The target is the CinA C-terminal domain-containing protein from a Flavobacteriales bacterium, and the sequence used here may be just one domain of it. The binding site takes in the end of a helix, the neighboring strands and the loops around them, a surface that mixes hydrophobic and charged side chains.

The target sequence: MLILSNILNICLNNKKTISVAESCTSGNIASCLSLLPNSSLIFKGGIIAYQNSIKTNHLDIPLELIQQYTEVCPQVARLMAENILIKFNSDFSISTTGYAGPSGGNDLDPVGTIYIAVANKLRSYVQRFVFEGNRQNIIEQATQMALDLLYQEIKKDK

The starting design, a 65-residue minibinder: MIEELWKKAEKEMEKILKEKGLKSRILKRSIKRYAKEIAKNKKLSEEEFIKEIMKEFKKYLKEYQ

Every structure and outcome described here was computed, and none was measured in an experiment.

The starting binder met the target with its second and third helices. The second, with the loop before it, lay along target residues E82 to I86 and K121 to S124, while the third reached toward target K16, D91 and K121. Each variant was built on the baseline, the best design up to that point, and compared with it.

The first variant carried I26D, and predicted affinity decreased sharply. Binder I26, on the second helix, had nestled against target E82 and the stretch from K121 to S124. With aspartate there, the complex could not be modelled reliably, so the new contacts are unknown. A plausible reading is that a short, charged side chain gave up hydrophobic contact and brought a negative charge close to E82.

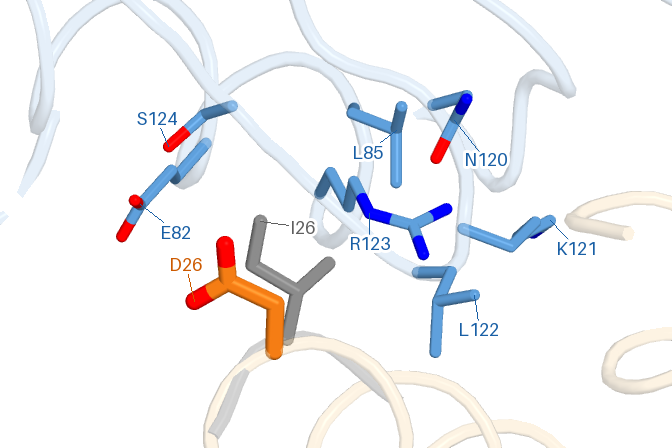
I26D, laid onto the earlier design's pose, near target E82, L85 and N120 to S124, with the old side chain in gray, the new one in orange and target residues in blue. Each close-up shows one of several predicted models, with close polar atoms joined by dashes; some don't hold up in repeat predictions, and the text doesn't count them.

Y64W, near the end of the binder's third helix, was predicted to bind more weakly. The tyrosine had hydrogen bonded to target D91, rested against F92, N120, K121 and L122, and made a backbone hydrogen bond to R123. The tryptophan variant gave no trustworthy binding arrangement. Its larger ring lacks a hydroxyl and may not suit a spot that combines a snug fit with a polar partner.

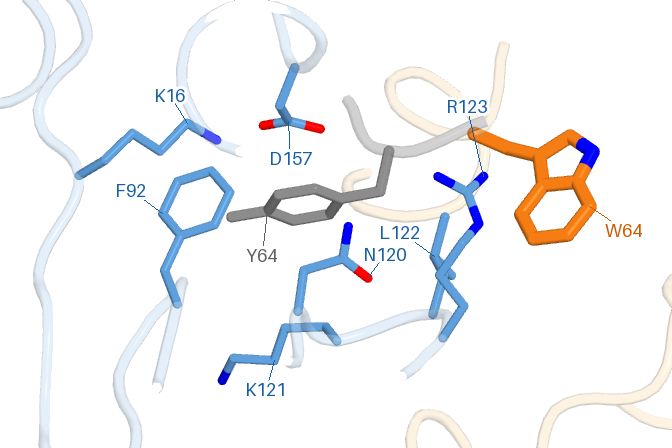
Y64W beside target K16, F92, N120 to R123 and D157.

R33E, on the second helix, was predicted to be tolerated, with little change either way. Binder R33 had leaned on target I86 and hydrogen bonded to its backbone, whereas glutamate only grazed that residue. In this design, the arginine's contacts were apparently dispensable. The baseline stayed as it was.

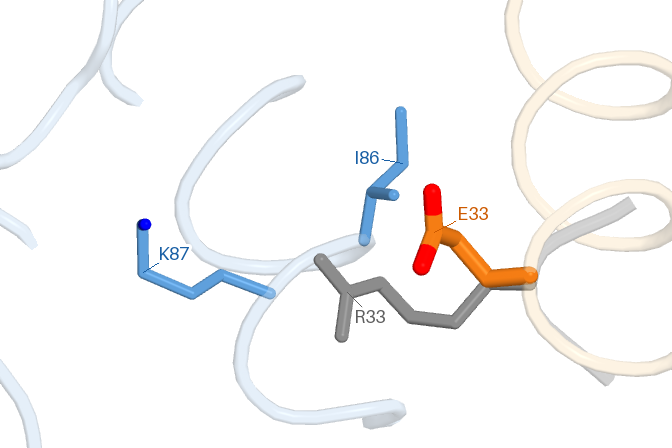
R33E with target I86 and K87.

With S24A, computed binding stayed about level. This serine, in the binder loop before the second helix, had touched target L122 and hydrogen bonded to its backbone, and alanine kept only a faint contact. Elsewhere, binder I26 traded target L122 for I86, binder L27 gained contact with K121, and binder Y64 lost its bond to D91. The gains and losses may have cancelled, and the serine was retained.

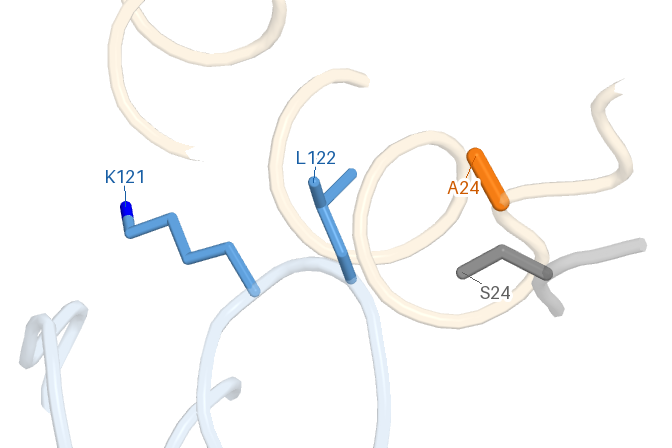
S24A next to target K121 and L122.

The next variant combined I26L and Y60R, and predicted affinity decreased. Binder I26 had sat between target E82 and the K121 to S124 stretch, and binder Y60, on the third helix, had rested on K121. No dependable model of the new complex emerged. An arginine facing that lysine could cause repulsion, but this variant alone could not separate the two mutations.

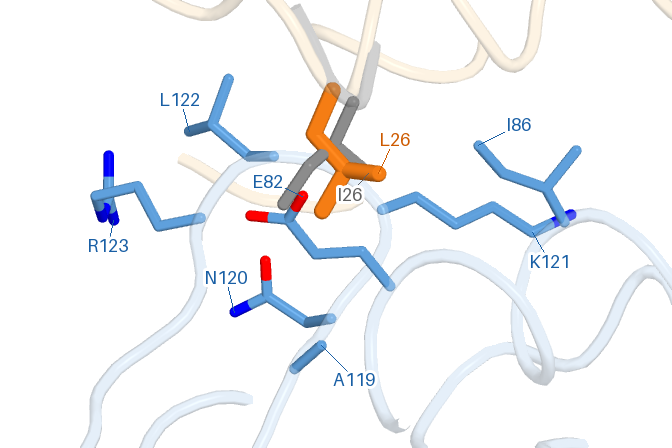
I26L among target E82, I86 and A119 to R123.

Y60D was predicted to bind more tightly. The tyrosine ring had lain against target K121, while the shorter aspartate only just reached it, so added contact cannot explain the gain. A negative charge near the lysine offers a likelier reason, and models of later baselines did show a salt bridge between the two. This variant became the baseline.

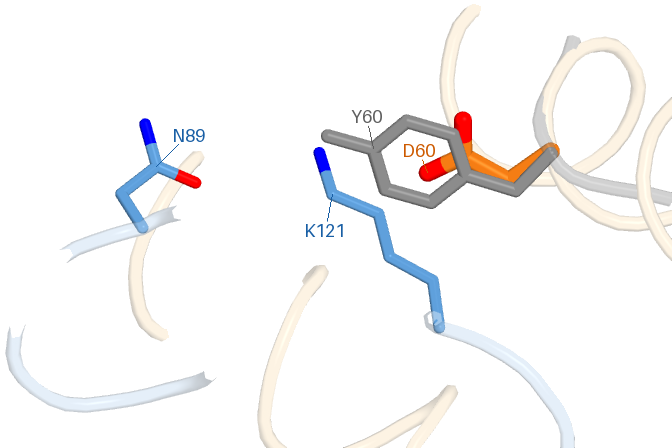
Y60D with target N89 and K121.

Computed binding went up when S30V and F49L were introduced together. On the binder's second helix, S30 had merely brushed target I86 and K121, whereas valine settled against K121. A lysine has a long hydrocarbon stem that can make a good partner for a small hydrophobic group. Binder position 49, on the third helix, had no lasting target contact as either residue, though it could affect the fold. Neither mutation was tested alone, and both were carried forward.

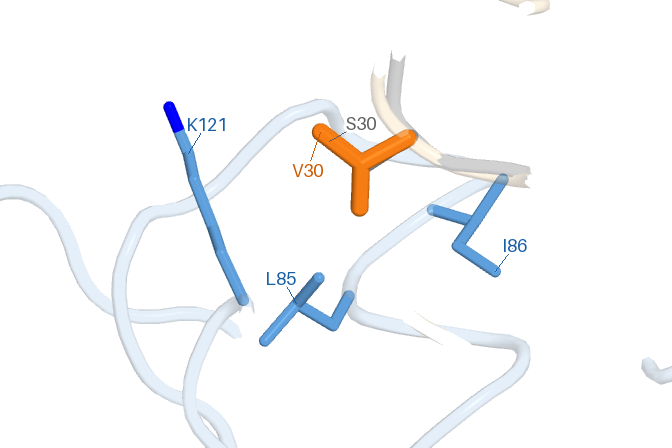
S30V near target L85, I86 and K121.

R33F was predicted to be severely damaging. In this baseline, binder R33 lay against target I86 and hydrogen bonded to the backbones of I86 and K87. Phenylalanine cannot make those bonds and kept no stable contact at all. Since glutamate had also given up the hydrogen bonding at little cost, the rigid ring may have been part of the problem, or the arginine may have mattered more in the newer baseline.

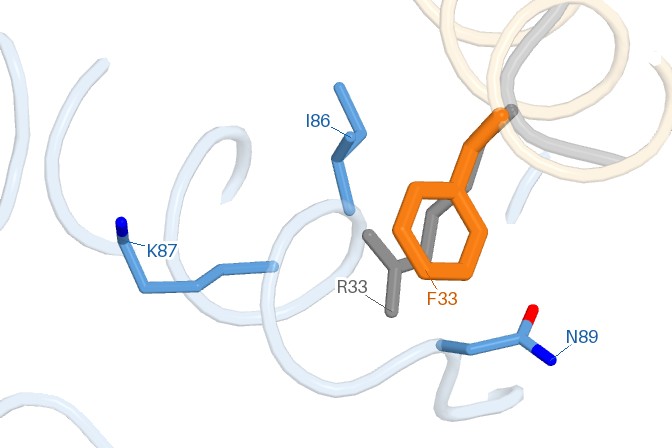
R33F alongside target I86, K87 and N89.

Pairing R29I with Q65H made computed binding go down. On the binder's second helix, isoleucine preserved R29's contact with target I86 but lost its hydrogen bond to N83. At the binder's tip, histidine touched target L122 and hydrogen bonded to R123, both of which glutamine had only skimmed. Binder R25 picked up a bond to N83, while binder I26 lost contact with L122 and S124. The losses around the second helix may have outweighed the gains, though neither mutation can be singled out.

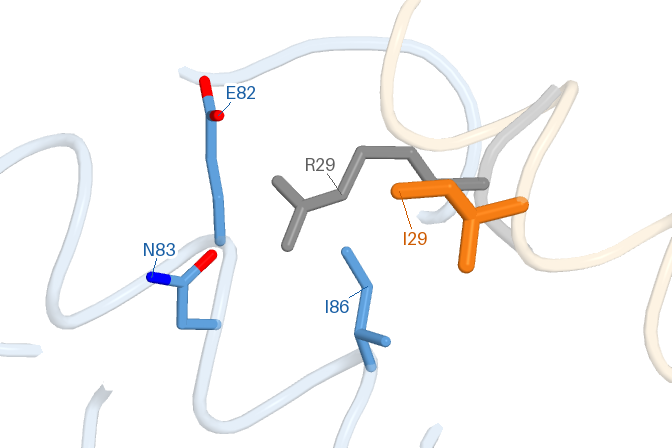
R29I facing target E82, N83 and I86.

I26L was then tried on its own, and predicted affinity increased. Leucine kept isoleucine's contacts with target E82, K121 and R123, gave up L122 and S124, and added I86. It is equally hydrophobic but branches farther from the backbone, which may fit this hollow better, and it generally favors helices. The result cast suspicion on Y60R in the earlier pair, although the baseline had changed since then. L26 joined the baseline.

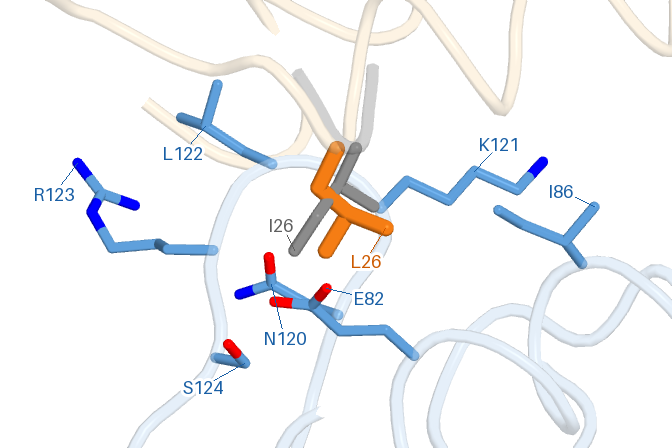
I26L surrounded by target E82, I86 and N120 to S124.

K20E left predicted affinity essentially unchanged. This position on the binder's first helix made no persistent target contact with either charge, which fits the lack of an effect. The mutation was not kept.

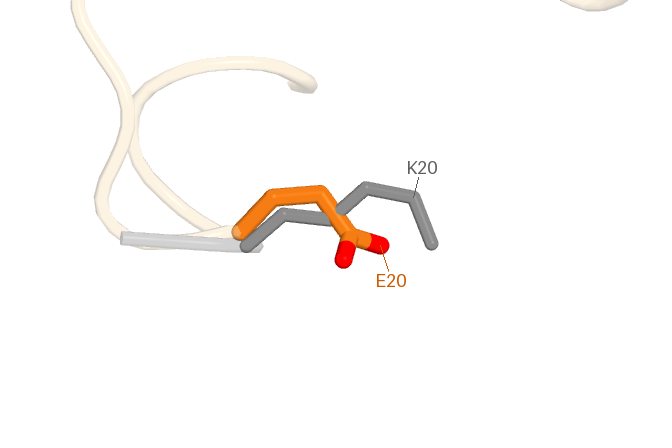
K20E, with no target residue close enough to be drawn.

A variant with E10L and R33H was predicted to bind far more weakly. Binder position 10, on the first helix, stayed clear of the target. Histidine at 33 kept arginine's contact and backbone hydrogen bond with target I86, but no longer reached N89. Elsewhere, binder L61 lost target L122 and binder Y64 lost its bond to K16, while binder L26 gained L122 and binder R25 came near the like-charged target R78. These shifts suggest a disturbed interface, but either mutation could have been responsible.

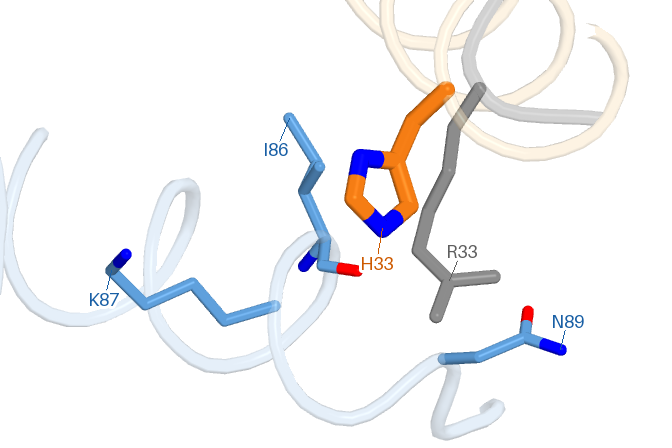
R33H with target I86, K87 and N89.

Computed binding fell steeply with R29N. Binder R29 had by now been forming a salt bridge with target E82, as well as hydrogen bonding to N83 and lying against I86. The asparagine variant could not be placed on the target with confidence. Like the isoleucine tried earlier, asparagine is shorter and uncharged, suggesting that this position benefits from arginine's reach and positive charge.

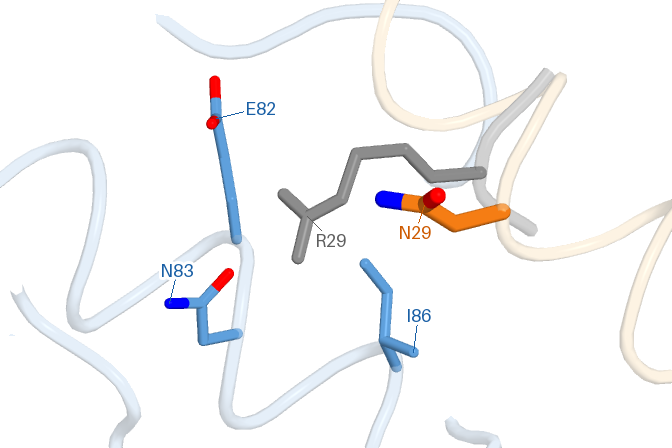
R29N opposite target E82, N83 and I86.

Y64M brought a large decrease in predicted affinity. In this baseline, binder Y64 hydrogen bonded to target K16 and D91, made a backbone bond to R123, and fitted among F92, N120, K121, L122 and D157. Methionine lost all those hydrogen bonds and touched only N120, L122 and D157, and binder R33 slipped away from N89. Taken with the tryptophan result, this suggests that the site favors tyrosine's particular pairing of ring and hydroxyl.

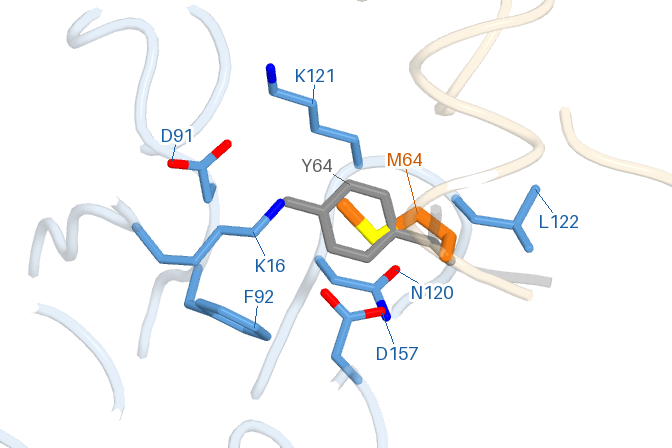
Y64M amid target K16, D91, F92, N120 to L122 and D157.

The variant with D60W was predicted to bind much more weakly. Tryptophan rested on target K121, as the original tyrosine had, but gave up the aspartate's salt bridge. Binder L61 lost contact with target L122, and binder R33 lost N89 while gaining a bond to the K87 backbone. Across the residues tried at position 60, an opposite charge appeared to suit K121 better than bulk did.

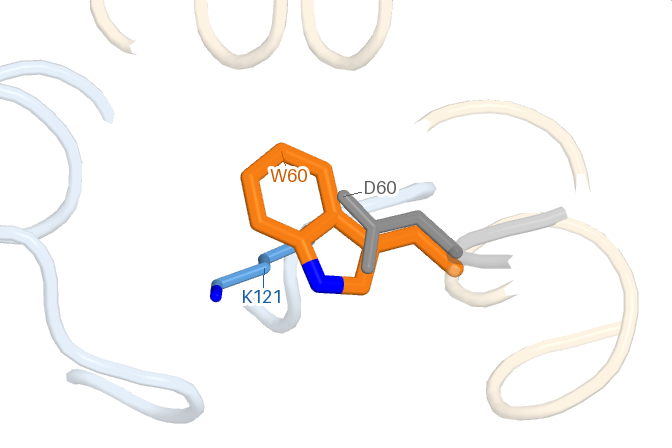
D60W against target K121.

Together, I2F and I38V were predicted to be tolerated, with no clear gain or loss. Binder position 2, at the start of the chain, and position 38, on the second helix, had no sustained target contact before or after. Both swaps kept a hydrophobic side chain, and neither was carried forward.

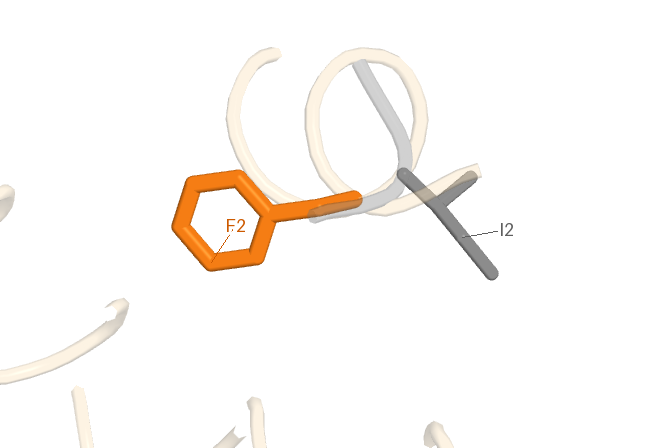
I2F, which has no target residue near enough to be drawn.

The best design overall therefore carried I26L, S30V, F49L and Y60D. It was predicted to bind far more tightly than the starting design, and its interface was modelled with confidence.

Its sequence: MIEELWKKAEKEMEKILKEKGLKSRLLKRVIKRYAKEIAKNKKLSEEELIKEIMKEFKKDLKEYQ

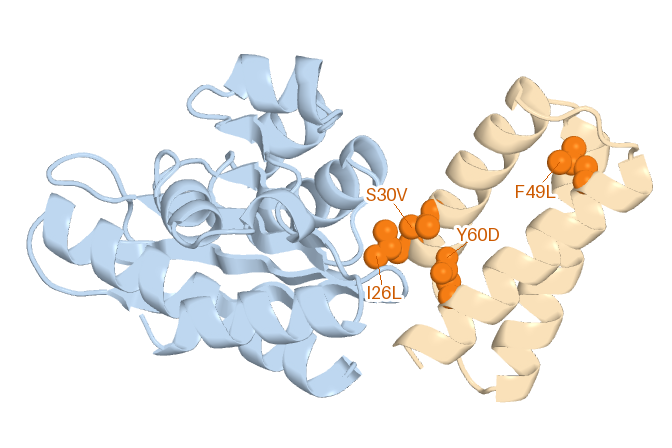
The whole final complex, with the target in pale blue, the binder in pale orange and the side chains that differ from the start as orange spheres.

For this target, the predictions favor a binder that surrounds K121 with both hydrophobic contact and opposite charge. That means leucine at binder position 26, also touching target E82, I86 and R123, and aspartate at 60 for the salt bridge. Valine at 30 fits the same pattern, although it was only tested alongside F49L. The predictions also favor tyrosine at binder position 64, bonding to target K16 and D91, and arginine at 29, spanning E82, N83 and I86. Binder L27, L61 and E63 supported the modelled interface through target K121, L122 and K16 but were never varied, while S24 could give way to alanine at little predicted cost.

The changes to avoid, by these predictions, are aspartate at binder position 26, tryptophan or methionine at 64, a short uncharged residue at 29, and a bulky ring or possibly a positive charge at 60. At 33, arginine is the cautious choice, since glutamate was tolerated early on but both later variants with a ring there fared far worse. Variants that changed only positions away from the target offered no predicted gain.